Designing a nanobody against a Lar family protein

A tyrosine on a strand, with an aspartate close by on either side in the sequence, marks the site considered here. The target is a Lar family restriction alleviation protein from Morganellaceae, possibly just one domain of it.

Target sequence: MTNKLKPCPFCGGNDLCPDYEDKGSSDEYASWINCGNCGTDGPVSKWENSYEKAESAAIQAWNQRANNDGKNSD

Starting nanobody: QVQLQESGGGLVQAGGSLRLSCAASGSLRRFALLGWYRQAPGKQRELVAVIVIKKIDYADSVKGRFTISRDNAKNTVYLQMDSLRPEDTAVYYCNAALSLLLGDEYWGQGTQVTVSS

The structures are computer models, so every effect on binding is a prediction and none is a measurement. Numbering runs sequentially along each chain, with no antibody scheme. Every swap is in the nanobody, and each round is built on, and compared with, the best design so far.

At the start, the nanobody's CDR1 and CDR2 loops meet the target around that tyrosine, Tyr20. Three consecutive leucines in CDR3 lie along the target helix running through Tyr51 and Ile59.

1. Q: Arg30 in CDR1 forms a salt bridge with target Asp15, Ile53 in CDR2 rests on target Tyr20 and Tyr51, and Leu100 in CDR3 lies against the helix. What do Arg30Trp, Ile53Ser and Leu100Met do? A: The design ranks far worse. No reliable binding arrangement emerges, so new contacts cannot be read. Losing a charge pair and a nonpolar contact together may be too much.

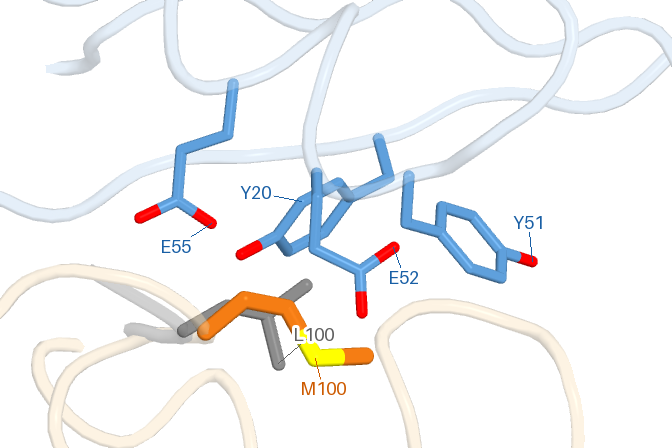
Leu100Met beside target Tyr20, Tyr51, Glu52 and Glu55, with the old side chain gray, the new one orange and target residues blue. The close-ups each come from a single predicted structure, whose polar contacts are dashed; the description keeps to bonds found in a majority of the models.

2. Q: Lys55 in CDR2 grazes target Tyr29. In CDR3, Ser99 sits on target Pro18, while Leu101 covers Glu52, Glu55, Ser56 and Ile59 of the helix. How do Lys55Arg, Ser99Gly and Leu101Gln fare? A: Predicted affinity falls. Gln101 hydrogen-bonds to the helix but leaves Ile59, Gly99 only skims the surface, and Arg55 finds no lasting partner. The new polar bonds probably do not repay the lost nonpolar packing.

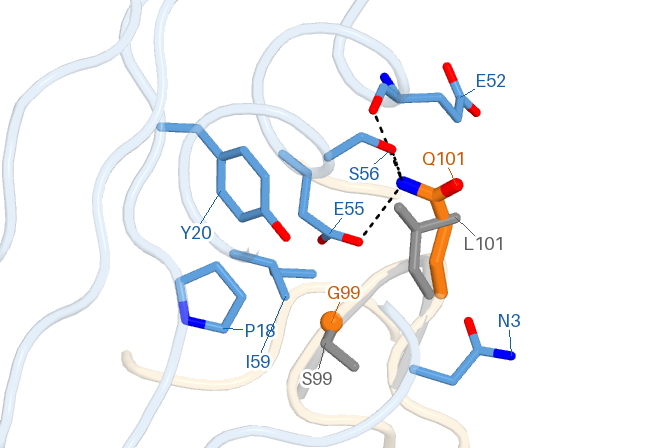
Leu101Gln and Ser99Gly near target Pro18, Glu52, Glu55, Ser56 and Ile59.

3. Q: Leu98 in CDR3 brushes target Cys17, Pro18 and Tyr20, just ahead of Ser99 on Pro18 and Leu100 on the helix. What follows from Leu98Arg, Ser99Asn and Leu100Gln? A: The predicted effect is strongly negative, and the model cannot place the nanobody with confidence. A run of polar side chains may suit the target's proline and tyrosine rings poorly.

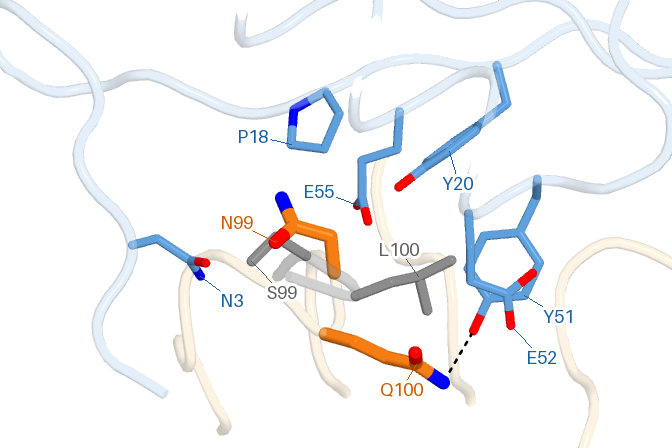
Leu100Gln and Ser99Asn near target Pro18, Tyr20, Tyr51 and Glu55.

4. Q: Val52 in CDR2 makes slight contact with target Tyr51, as Leu98 does with the strand where Ser99 meets Pro18. What about Val52Tyr, Leu98Val and Ser99Leu? A: This ranks far worse, with no dependable model of the complex. Nanobody positions 52 and 99 both grow considerably, so crowding is one possible cause.

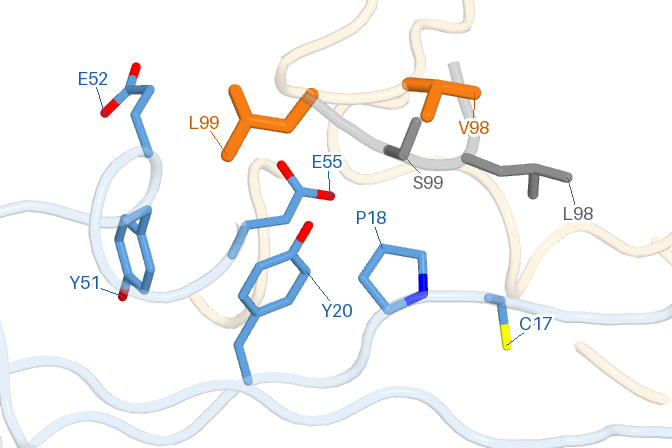
Ser99Leu and Leu98Val near target Cys17, Pro18 and Tyr20.

5. Q: Val52 and Leu98 touch the target lightly, whereas Leu100 presses on its Tyr51, Glu52 and Glu55. What happens with three aromatic swaps, Val52Tyr, Leu98Phe and Leu100Tyr? A: Predicted affinity drops sharply and the docking is uncertain. The rings may not fit. Val52Tyr has now appeared in two poor designs, though never alone.

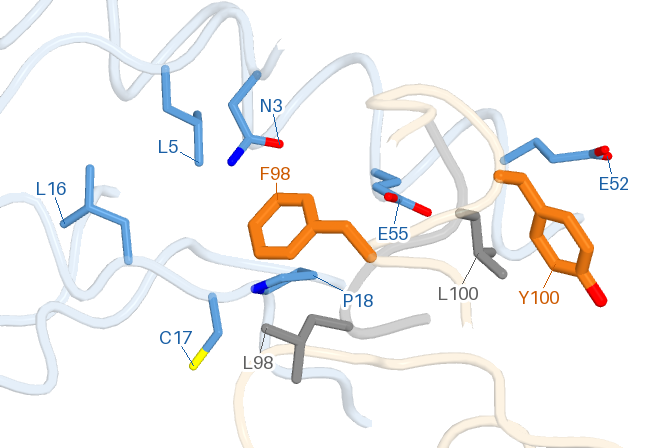
Leu100Tyr and Leu98Phe near target Cys17, Pro18, Glu52 and Glu55.

6. Q: Ala32 in CDR1 rests on target Tyr20, Leu98 skims the strand, and Leu102 in CDR3 nestles against target Asn3, Leu5 and Ile59. Where do Ala32Asp, Leu98Met and Leu102Val lead? A: They rank far worse, with no trustworthy placement. Aspartate brings negative charge to an already acidic surface, and valine shortens a nonpolar contact; either could contribute.

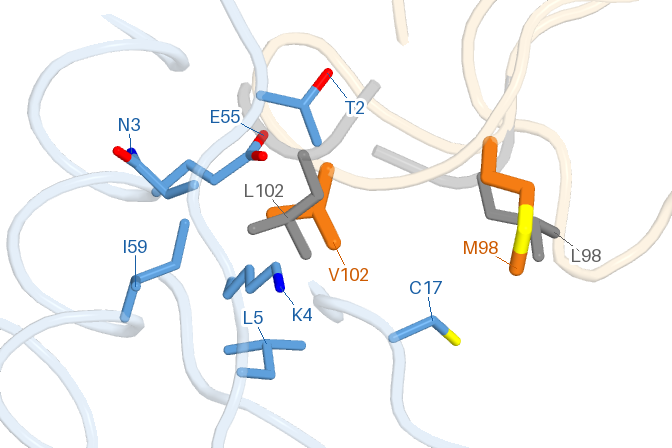
Leu102Val and Leu98Met near target Asn3, Leu5, Cys17 and Ile59.

7. Q: Ala32 meets target Tyr20, Leu100 meets the helix, and Leu102 meets target Leu5 and Ile59. What comes of Ala32Val, Leu100Ile and Leu102Asp? A: The predicted effect is negative, and the complex is too uncertain to inspect. Aspartate seems the least suitable change, since burying a charge against leucine and isoleucine is usually costly.

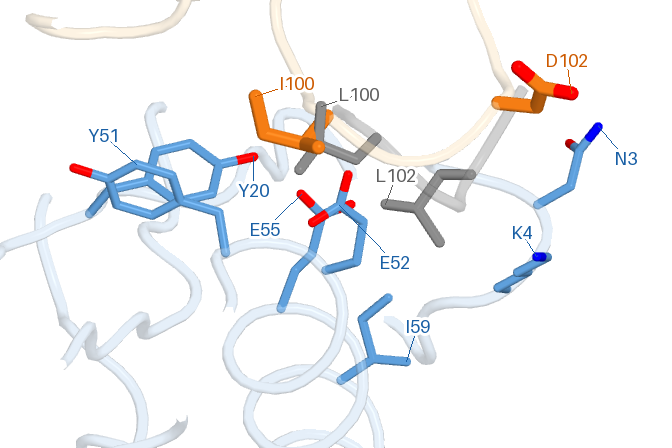
Leu100Ile and Leu102Asp near target Asn3, Tyr51, Glu55 and Ile59.

8. Q: Arg30 pairs with target Asp15, while Leu101 and Leu102 both contact target Ile59. How does the design respond to Arg30Gly, Leu101Val and Leu102Thr? A: Its predicted affinity falls steeply, and no convincing arrangement is found. All three side chains shrink, which plausibly weakens the grip of both loops at once.

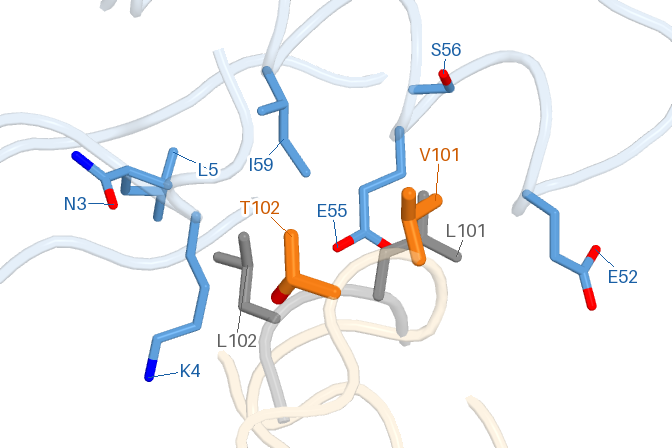
Leu101Val and Leu102Thr near target Leu5, Glu55, Ser56 and Ile59.

9. Q: With Arg30 on target Asp15, Leu98 at the edge of the strand and Leu100 on the helix, what do Arg30Lys, Leu98Met and Leu100Ala bring? A: The result ranks far worse and cannot be docked reliably. The first two swaps keep their chemical character, so suspicion falls on alanine, which offers little to cover target Tyr51.

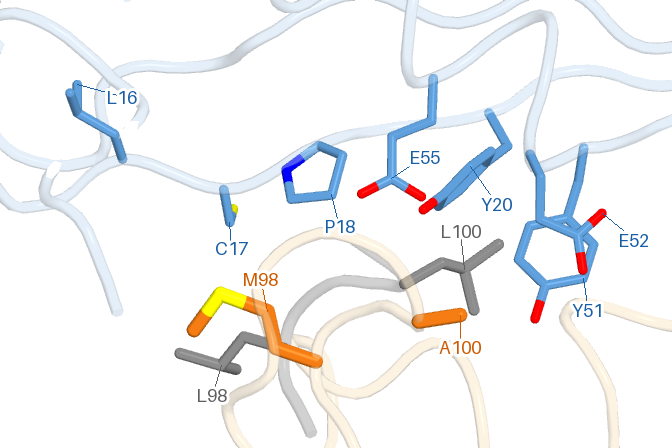
Leu100Ala and Leu98Met near target Cys17, Pro18, Tyr51 and Glu55.

10. Q: Ile53 contacts target Tyr20 and Tyr51, Leu98 grazes the strand, and Leu102 contacts target Leu5 and Ile59. What is the effect of Ile53Phe, Leu98Phe and Leu102Phe? A: Predicted affinity falls, and the nanobody's position is left in doubt. All three remain hydrophobic, which suggests that shape matters as well as greasiness.

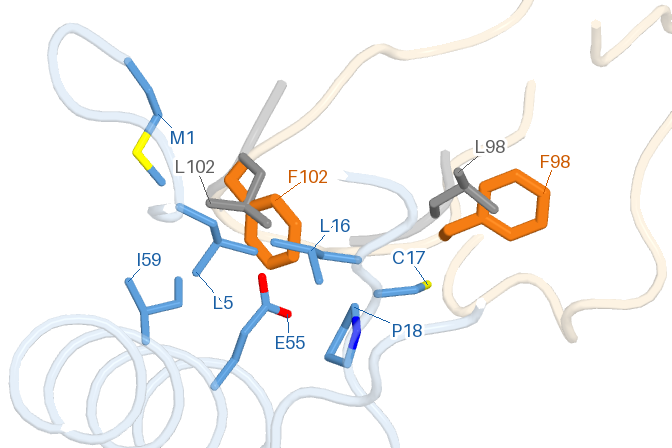
Leu102Phe and Leu98Phe near target Leu5, Cys17, Pro18 and Ile59.

11. Q: Leu28 in CDR1 and Asp104 in CDR3 have no stable target contact, while Ile53 lies on target Tyr20 and Tyr51. What do Leu28Asn, Ile53Val and Asp104Gly do? A: The design ranks better, and all three swaps are carried forward. Val53 keeps both tyrosines and adds target Asp22 and Tyr29. In CDR1, Ala32 leaves Tyr20, Arg30 moves against it and hydrogen-bonds to its backbone, and Arg29 gains target Cys17. Asn28 and Gly104 still make no steady contact. The smaller valine may let the loops settle closer, and removing an aspartate may ease repulsion from the acidic target, but the effects cannot be separated.

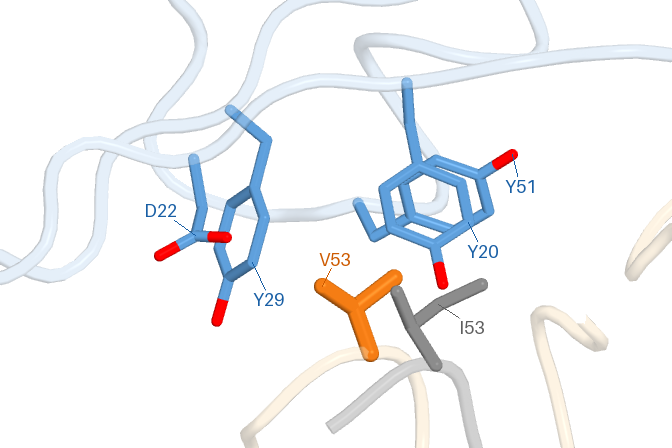
Ile53Val among target Tyr20, Asp22, Tyr29 and Tyr51.

12. Q: Ala32 now rests on target Tyr51. Leu100 and Leu101 lie on the helix, both with backbone hydrogen bonds to target Glu55. How do Ala32Ser, Leu100Thr and Leu101Ile compare? A: The predicted effect is negative. Ser32 adds target Tyr20 and Thr100 adds a hydrogen bond to Glu55, but Ile101 loses its backbone bond and its contact with target Met1 and Glu52. Branching next to the backbone may spoil the fit that leucine achieves.

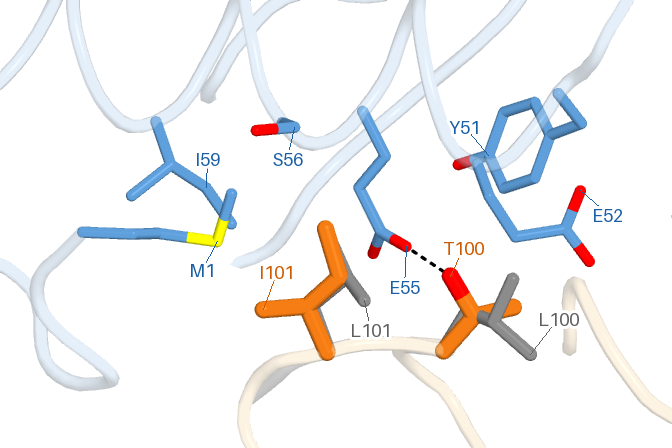
Leu101Ile and Leu100Thr near target Tyr51, Glu52, Glu55 and Ile59.

13. Q: In CDR3, Ala97 and Gly103 have no regular target partner, and Leu98 now leans on target Cys17. What results from Ala97Gln, Leu98Tyr and Gly103Ser? A: The ranking is essentially unchanged, and the swaps are not kept. Tyr98 holds the same Cys17 contact, while Gln97 and Ser103 engage nothing steadily. Position 98 apparently has room for a ring but gains little from one.

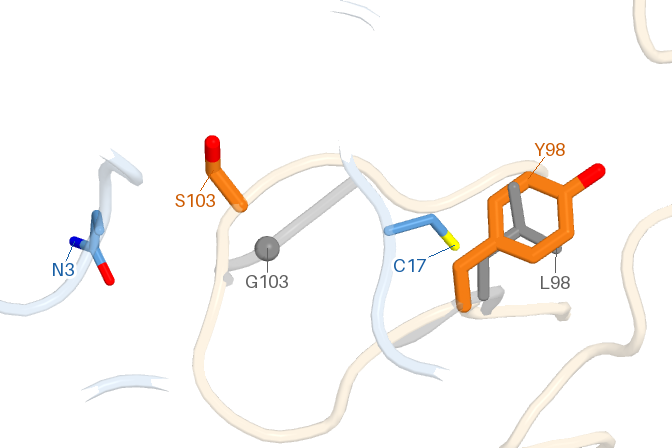
Leu98Tyr and Gly103Ser near target Asn3 and Cys17.

14. Q: Arg30 now forms a salt bridge with target Asp19 and engages Tyr20, Lys54 in CDR2 forms one with target Asp22, and Leu98 touches Cys17. What about Arg30Met, Lys54Gln and Leu98Tyr? A: Predicted affinity holds about level, so the best design so far stays. Both salt bridges vanish, and Leu102 loses target Lys4. However, Met30 still lies on Tyr20, Tyr98 on Cys17, and Gln54 hydrogen-bonds to the target backbone at Gly24 and Ser26. These charge pairs seem replaceable, perhaps because other contacts compensate.

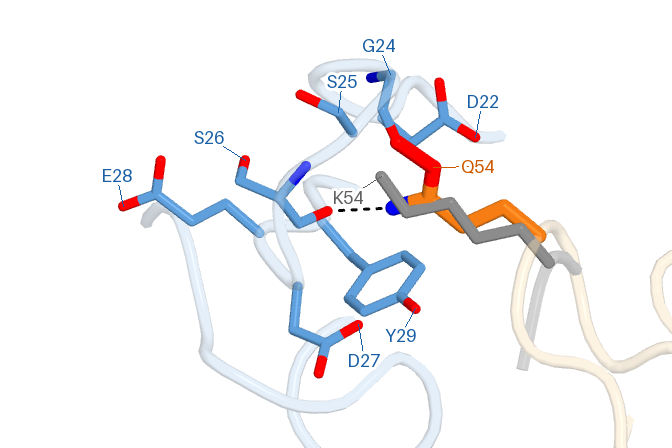
Lys54Gln near target Asp22, Gly24, Ser26 and Tyr29.

15. Q: The backbone of Phe31 in CDR1 hydrogen-bonds to target Tyr20, Val52 rests on target Tyr51, and Ser99 touches target Pro18 and bonds to Glu55. What follows from Phe31Pro, Val52Thr and Ser99Gly? A: The design ranks far worse, without a credible docked structure. Proline has no backbone NH to donate and restricts the loop, while glycine lacks serine's hydroxyl, so hydrogen bonds may be lost in both places.

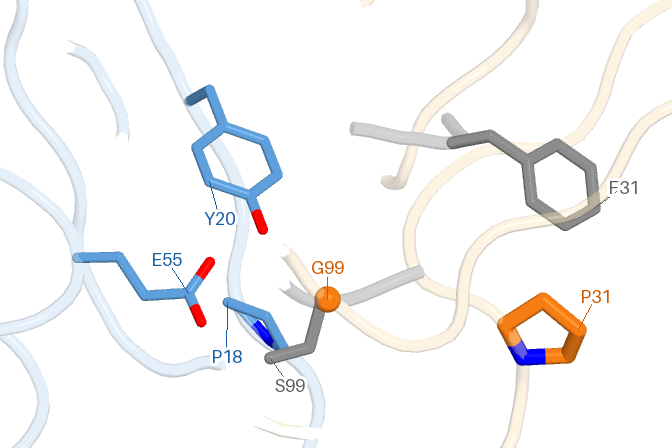
Ser99Gly and Phe31Pro near target Pro18, Tyr20 and Glu55.

16. Q: Leu34 in CDR1 and Ala97 and Gly103 in CDR3 make no sustained contact with the target. What do Leu34Tyr, Ala97Leu and Gly103Ser do? A: Predicted affinity rises, and this becomes the best design so far. None of the new side chains engages the target steadily, so contacts do not explain the gain. They may support the loops from within the nanobody. Gly103Ser also appeared in round 13, where the ranking did not move.

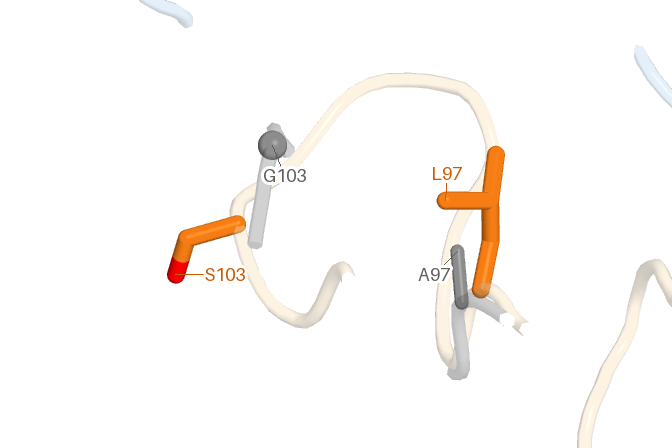
Gly103Ser and Ala97Leu, with no target residue close enough to be drawn.

17. Q: Lys55 brushes target Tyr29, Leu100 covers target Tyr51 and Glu52, and Leu102 sits among target Asn3, Leu5, Pro18 and Ile59. How do Lys55Tyr, Leu100Tyr and Leu102Asp fare? A: The predicted effect is strongly negative. The nanobody shifts: Tyr100 reaches target Tyr20, Tyr55 grazes Tyr20 and Asp22, and Asp102 keeps only a faint touch on Met1. Arg30 takes over target Cys17 and Asn34 from Arg29. As in round 7, a charge at position 102 probably suits the nonpolar patch poorly, though the tyrosines may share the blame.

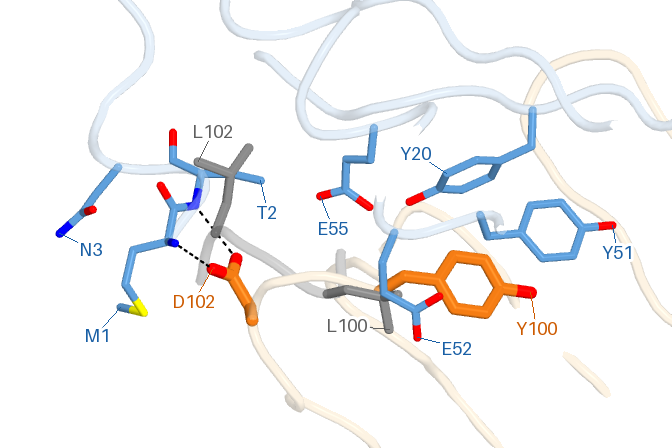
Leu100Tyr and Leu102Asp near target Met1, Tyr20, Tyr51 and Glu55.

18. Q: Arg29 in CDR1 forms a salt bridge with target Asp15 and contacts Cys17 and Asn34, Arg30 pairs with target Asp19, and Leu102 covers the nonpolar patch. What comes of Arg29Tyr, Arg30Leu and Leu102Met? A: They rank far worse, and no placement can be trusted. Since round 14 tolerates a nonpolar residue at 30, the likelier causes are losing Arg29, losing both charges together, or reshaping position 102.

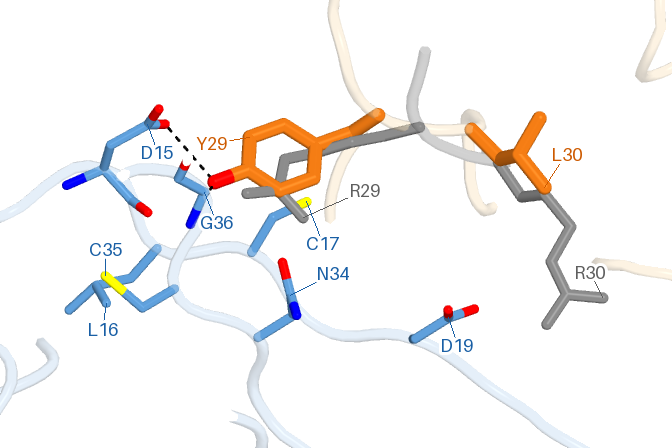
Arg29Tyr and Arg30Leu near target Asp15, Cys17, Asp19 and Asn34.

The best design overall comes from round 16 and carries Leu28Asn, Leu34Tyr, Ile53Val, Ala97Leu, Gly103Ser and Asp104Gly. It ranks far better than the start, with moderate confidence in its predicted interface.

Final nanobody: QVQLQESGGGLVQAGGSLRLSCAASGSNRRFALYGWYRQAPGKQRELVAVIVVKKIDYADSVKGRFTISRDNAKNTVYLQMDSLRPEDTAVYYCNALLSLLLSGEYWGQGTQVTVSS

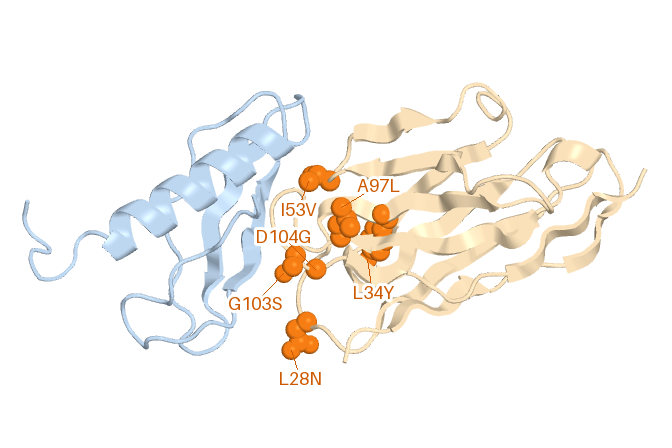
The whole final complex, with the target pale blue, the nanobody pale orange and side chains that differ from the start as orange spheres.

What does this target want? Because swaps always come in groups, preferences at single positions are inferences. The predictions favor leucines at nanobody positions 100, 101 and 102, covering the target helix and the patch around Leu5, Pro18 and Ile59, with backbone hydrogen bonds to Glu55. Every design that alters one of them ranks worse. Beside them, a small polar Ser99 suits target Pro18 and Glu55.

The predictions also favor compact nonpolar side chains at nanobody positions 32, 52 and 53 against the target's tyrosines, and a backbone at 31 free to bond with Tyr20. Arg29, Arg30 and Lys54 complement target Asp15, Asp19 and Asp22, although the latter two side chains appear replaceable, and position 98 accepts leucine or tyrosine. Changes away from direct contact are worth exploring. The models argue against bulky rings at 52 and 53, a charge at 102, stripping both arginines from CDR1, and trading the CDR3 leucines' packing for extra hydrogen bonds.